Editing a minibinder against YncA

The target is L-amino acid N-acyltransferase YncA from Bacteroidota.

Target sequence: MSEIINSEIINASAADIVTIQDIAEKTWWPTYSPILTDVQIRYMLDAIYSTETLLNVIQGGSQHFILIKDEAGVQGFASYGPRPDERNVYKLHKIYVLPDNHGKGYGAQLVAEVKRRLKMQGIHTLDLNVNRHNKAREFYEKMGFTVIQEEDVPIGPYWMNDYVMRLTF

Starting binder: MSEEEEKEEVRREVERIIREGEGMFTKFRKILEEVKKKATTKKMKEFYEELRKEYMKLYLKYGGFA

Computed backbone of the complex, before any changes:
Amino acid sequence: MSEIINSEIINASAADIVTIQDIAEKTWWPTYSPILTDVQIRYMLDAIYSTETLLNVIQGGSQHFILIKDEAGVQGFASYGPRPDERNVYKLHKIYVLPDNHGKGYGAQLVAEVKRRLKMQGIHTLDLNVNRHNKAREFYEKMGFTVIQEEDVPIGPYWMNDYVMRLTF
Amino acid sequence: MSEEEEKEEVRREVERIIREGEGMFTKFRKILEEVKKKATTKKMKEFYEELRKEYMKLYLKYGGFA
């Protein structure tokens, strides 16, 4: 049974960095523990979600962060930004929703909002990377993404073995 | 191999990689691999370390996975 969900999506700023870090910490371990070692997860969280890194990408404007919140507070976030190497293509860099919110459609709402914003800019292509063993691929396929290539990405001394998926809308 | 010969060989491989139709992170990865493989002099090893740092900056700025 569907319920009316009282949620809203807002822009994030540097004031939201601690909230973003907290959600990343709580979502990455259940997501990546079946795929990656604990040492790799810790390294990547520290590198990607450090205060310095988040501040640089938010204030520098290379990544646009949005939050989804309800009566209980901020429940998830996403970030997206232009691909510098392909004109008129954006990338969904991050999307994470706290686990207690399963069945509320917050992930789909975040994707829909990114699409809406991009459409208003005249952008019709959204890419993402997803680890080849991450079950989230099924979610992205349901949203209309298709695999267009594989990409092995070094991150420090570690690797992410990804599909690149593309949504044209 | 001399330092100058090493630089020229690396330059030719970088130009080949850039012309490929792959994405920027794949191109940069291949460049890092070529420089690491061919860097035998101190200057080229230092250059590799600088490229590796620039790769990470670029990844943190424009990379990601969902």

All structures and binding effects here are computed rather than measured, and may be mistaken.

1. Binder Met24 touches target Pro84 and Asp85, Arg29 meets target Asp152, Pro154 and Trp159, and Gly63's backbone hydrogen-bonds to target His93. Does M24G+R29K+G63K bind more tightly than the starting design? Result: No, predicted binding is much weaker. No reliable pose emerges, and the three edits cannot be judged separately.

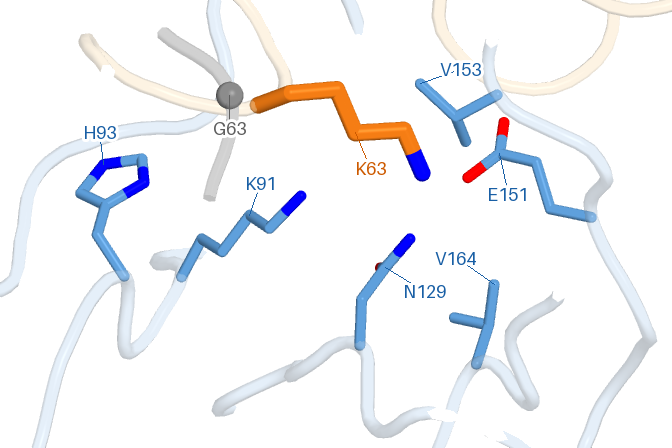
G63K laid onto the earlier pose near target Lys91, His93 and Asn129, with the old side chain gray, the new one orange and target residues blue. Here and below, any dashes link polar atoms that lie close in one sampled model; only those that persist from model to model count as bonds in the text.

2. Thr26, in the binder's second helix, hydrogen-bonds to target Glu151. Is binding stronger or weaker with T26Y? Result: Stronger in the prediction, making this the running best. Tyr26 makes no lasting target contact, but binder Arg29 now forms a salt bridge with Glu151, and binder Gly23 pairs backbones with target Asp85. Removing threonine may free Glu151 for a charged partner.

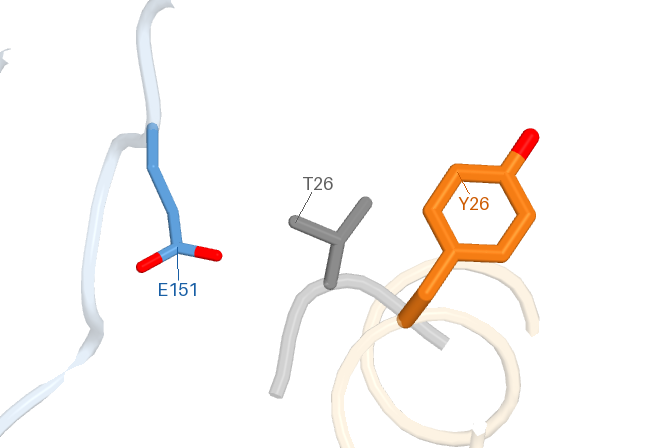
T26Y beside target Glu151.

3. Binder Gly21 sits in a loop, grazing target Pro84 and Asp85. Does G21N bind more tightly or more loosely than the running best? Result: Far more loosely, as modelled. Asn21 finds no stable partner, and the bond from binder Gly23 to Asp85 disappears. The loop may need glycine's flexibility.

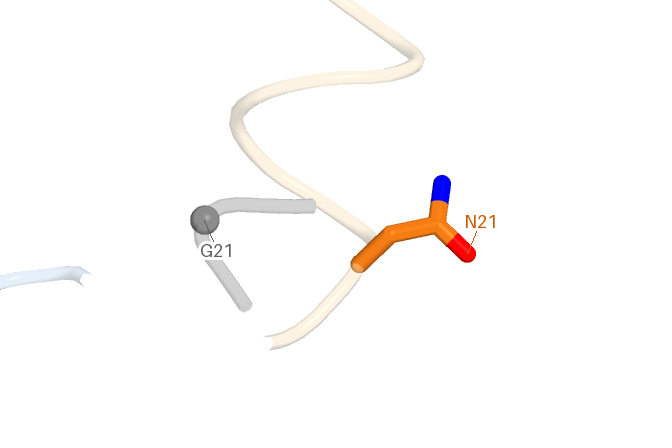
G21N, with the old binder laid onto the new pose and no target residue close enough to draw.

4. In the binder's tail, Gly63 hydrogen-bonds to target Gln63, Phe65 nestles against target Met44, Ile48, Val153 and Met160, and Ala66 pairs backbones with target Asn129. What does G63H+F65I+A66L do to binding? Result: It greatly weakens predicted binding. The candidate has no dependable pose; perhaps the reshaped tail no longer fits.

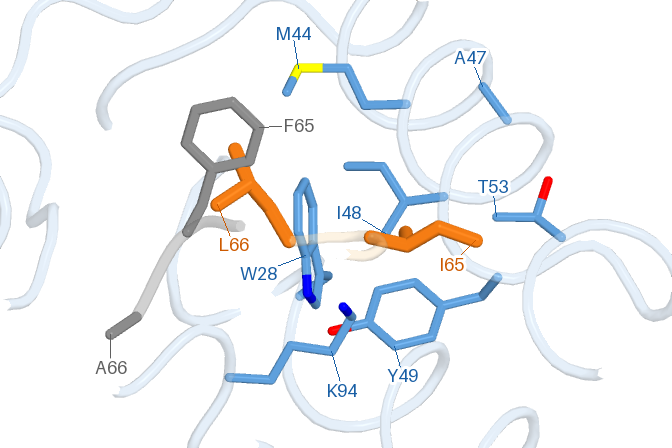
F65I and A66L laid onto the earlier pose near target Trp28, Met44, Ile48 and Lys94.

5. Binder loop residue Glu22 brushes target Pro84 and Asp85. In the third helix, Glu49 has no regular target partner, while Tyr59 hydrogen-bonds to target Lys91 and Asn129 and touches Val153. Does E22D+E49M+Y59W bind more tightly than the running best? Result: Yes, it is predicted to, and all three edits carry forward. Trp59 rests against Asn129 and Val153, while Asp22 and Met49 only skim the target. The contacts do not single out a cause.

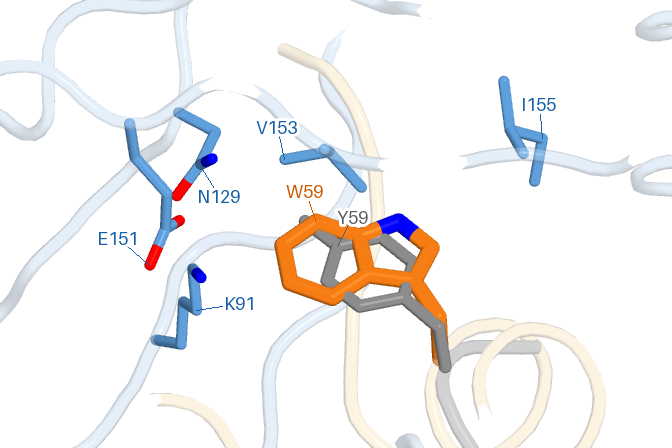
Y59W among target Lys91, Asn129 and Val153.

6. Lys53, in the binder's third helix, makes no consistent target contact. Which word fits binding with K53M, stronger or weaker? Result: Stronger, by prediction, so this becomes the running best. Met53 lightly touches target Tyr43 and Gly156, while binder Met49 gains contact with target Pro157, and binder Leu60 with target Ala47. An uncharged side chain may help the helix settle against this largely nonpolar surface.

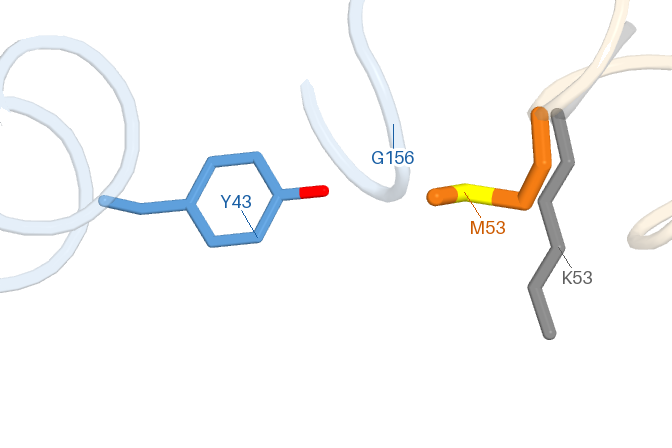
K53M near target Tyr43 and Gly156.

7. Binder Asp22 grazes target Pro84 and Asp85, Trp59 leans on target Asn129 and Val153, and Gly63 hydrogen-bonds to target His93. Would D22G+W59K+G63Q hold the target more tightly or more loosely? Result: Much more loosely, according to the prediction. No trustworthy pose remains to explain it, though lost aromatic packing and a crowded tail are both plausible.

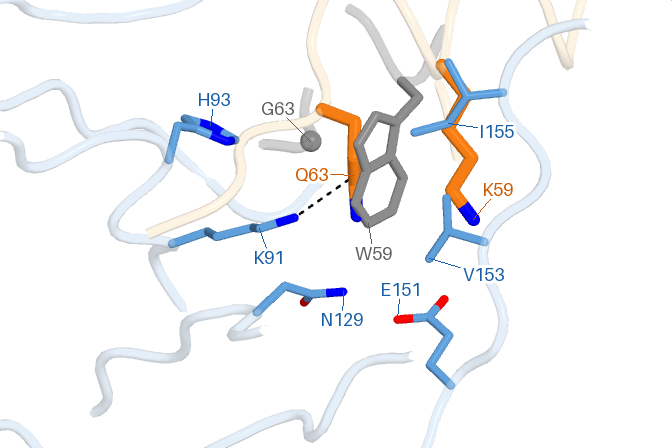
W59K and G63Q near target Lys91, His93, Asn129 and Val153.

8. Ala66, the binder's last residue, shares a backbone hydrogen bond with target Asn129. How does A66P affect binding? Result: It weakens computed binding. Pro66 contacts target His93, Lys94, Leu128, Asn129 and Tyr140, but the hydrogen bond is gone. Proline has no backbone NH to donate, and the added packing apparently cannot compensate.

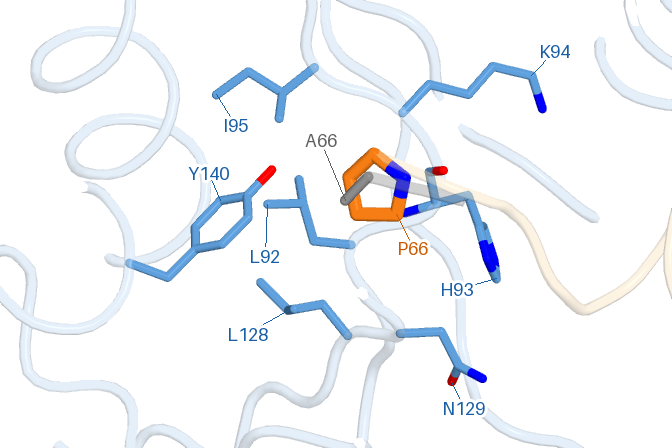
A66P among target His93, Lys94, Asn129 and Tyr140.

9. Binder Gly63, just past the third helix, bonds through its backbone to target His93. Does G63L bind more tightly than the running best? Result: No, modelled binding is far weaker. Leu63 keeps that bond and presses against His93, but binder Trp59 loses target Asn129, and binder Leu60 loses target Ala47 and Gln63. A side chain here probably shifts the helix end.

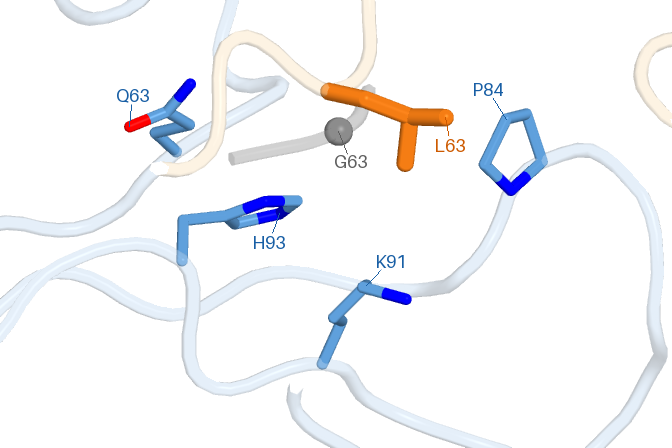
G63L near target Gln63, Lys91 and His93.

10. Gly64, in the binder's tail, only brushes target Lys91, His93 and Asn129. Is binding stronger or weaker with G64T? Result: Weaker, as predicted. Thr64 touches target Ile48 and hydrogen-bonds to target Lys94 and the His93 backbone, while its neighbours form new backbone bonds. The tail may be pushed into a less favorable shape.

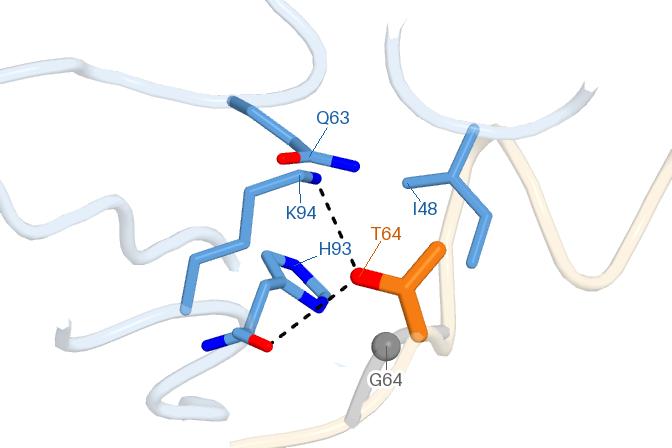
G64T near target Ile48, His93 and Lys94.

11. Binder Tyr48 skims target Trp159, Lys61's backbone bonds to target Ser62 and Gln63, and Phe65 fills a target pocket that includes Met44, Ile48, Ile155 and Met160. Does Y48G+K61R+F65L bind more tightly or more loosely? Result: More loosely in the model. Gly48 has no steady contact, Arg61 keeps lysine's contacts, and Leu65 retains Met160 but otherwise packs against target Trp28, Tyr32 and Val130. Poorer pocket filling or a helix loosened by glycine could be responsible.

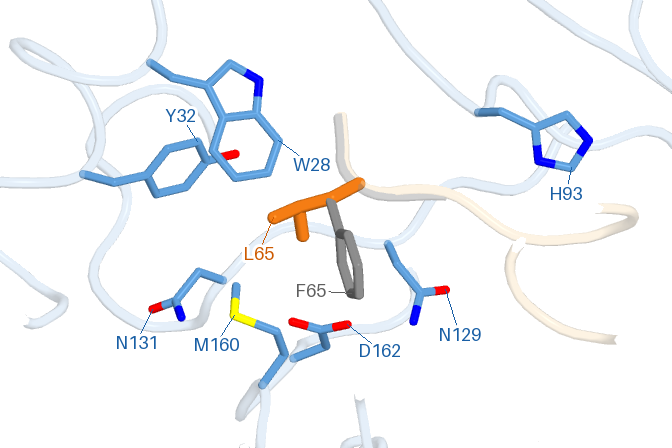
F65L near target Trp28, Tyr32 and Met160.

12. Binder Gly21 grazes target Pro84 and Asp85, Phe25 rests on that aspartate, and Lys61 contacts target Ser62 and Gln63. What does G21V+F25Y+K61T do to binding? Result: It sharply weakens predicted binding. Tyr25 adds contacts, but Thr61 loses the packing against Ser62, and binder Gly23 loses its bond to Asp85. That echoes G21N and makes the lost glycine a suspect.

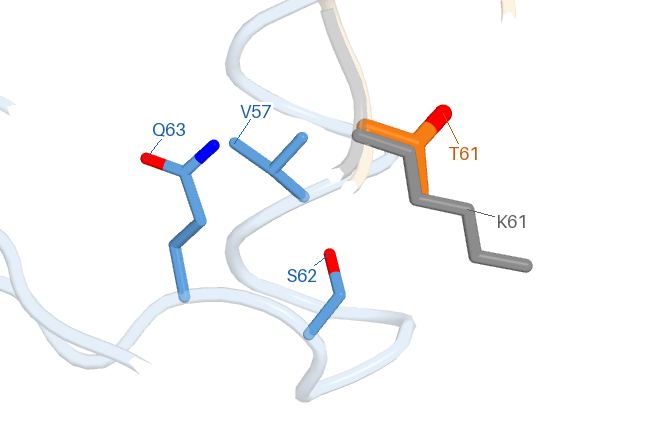
K61T beside target Val57, Ser62 and Gln63.

13. Binder Trp59 lies against target Asn129 and Val153. Does the reversal W59Y bind more tightly than the running best? Result: No, computed binding is essentially unchanged, so Trp59 stays. Tyr59 keeps Val153 and hydrogen-bonds to target Lys91 and Asn129. Either ring seems to serve, suggesting that candidate 5 owed its gain more to its other edits.

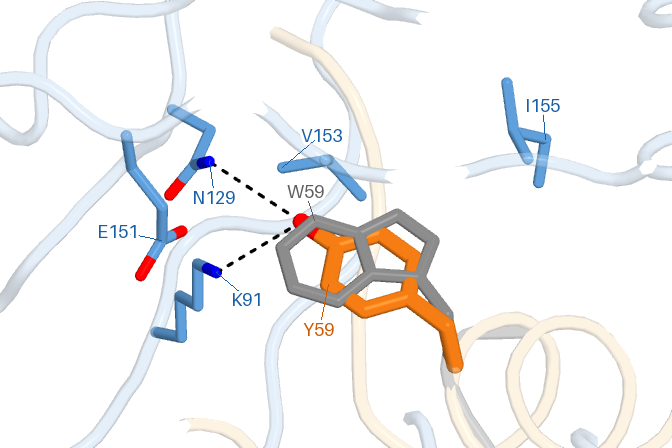
W59Y among target Lys91, Asn129 and Val153.

14. Binder Leu60 sits against target Ala47, Ile48 and Thr53, Lys61 meets target Ser62 and Gln63, and Phe65 occupies its pocket. Is binding stronger or weaker with L60E+K61H+F65L? Result: Predicted to be far weaker, with no convincing pose. A charged Glu60 facing a mostly nonpolar patch is probably costly, although that edit is not tested alone.

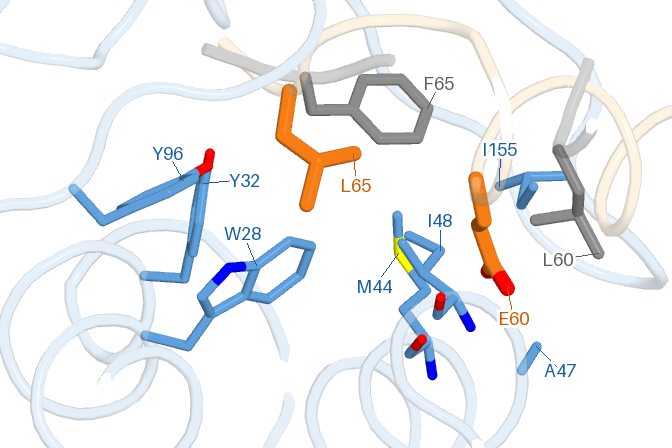
F65L and L60E laid onto the earlier pose near target Met44, Ala47 and Ile48.

15. Arg52, in the binder's third helix, touches target Pro154 and Trp159 and hydrogen-bonds to the backbone of target Gly156 and Tyr158. Does R52F bind more tightly or more loosely? Result: Much more loosely, by prediction. Phe52 contacts Pro154 and Gly156, but its ring cannot make arginine's hydrogen bonds, which likely anchor this target loop.

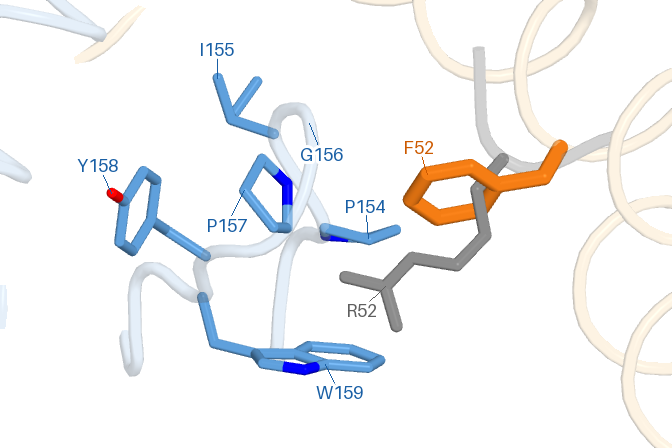
R52F beside target Pro154, Gly156, Tyr158 and Trp159.

16. Binder Gly64 makes only glancing contact with target Lys91, His93 and Asn129. What does G64D do to binding? Result: It greatly weakens modelled binding. Asp64 gains a salt bridge to target Lys94 and a hydrogen bond to target Gln63, yet binder Lys61 loses target Ser62, and binder Gly23 loses target Asp85. As with threonine, accommodating a side chain seems to cost more than its contacts return.

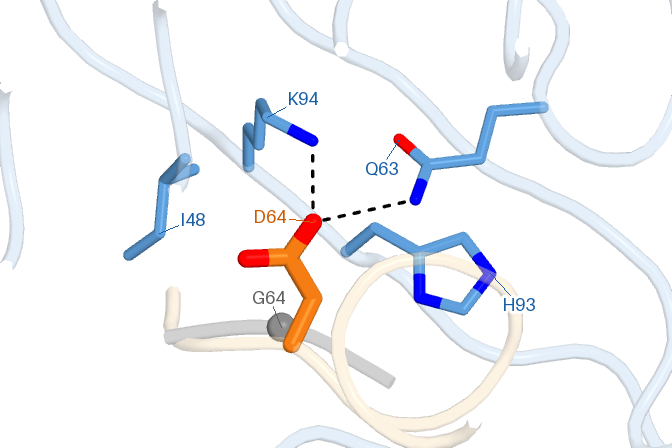
G64D near target Gln63, His93 and Lys94.

The overall best is candidate 6, carrying E22D+T26Y+E49M+K53M+Y59W, and it is predicted to bind far better than the start.

Final binder: MSEEEEKEEVRREVERIIREGDGMFYKFRKILEEVKKKATTKKMKEFYMELRMEYMKLWLKYGGFA

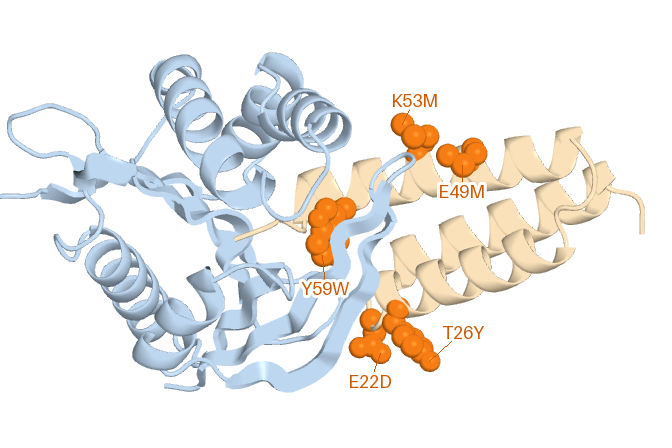
The final complex, with the target pale blue, the binder pale orange and side chains that differ from the start as orange spheres.

The predictions favor a binder whose tail hydrogen-bonds through its backbone to target His93, Tyr96 and Asn129. That tail does best with glycine at 63 and 64, alanine at 66 and probably phenylalanine in the hydrophobic pocket at 65, though Phe65 is never edited alone. On the binder's third helix, they favor arginine at 52 for hydrogen bonding, methionine over lysine at 53, either tryptophan or tyrosine at 59, and apparently nonpolar side chains at 49, 56 and 60. Elsewhere, they favor keeping binder Gly21, with Gly23 bonded to target Asp85, and tyrosine over threonine at 26, with Arg29 paired to target Glu151.

The edits to avoid, on these predictions, are those that add side chains at binder positions 21, 63 or 64, or trade the hydrogen bonds at 52 or 66 for packing, even when the new residue makes extra contacts.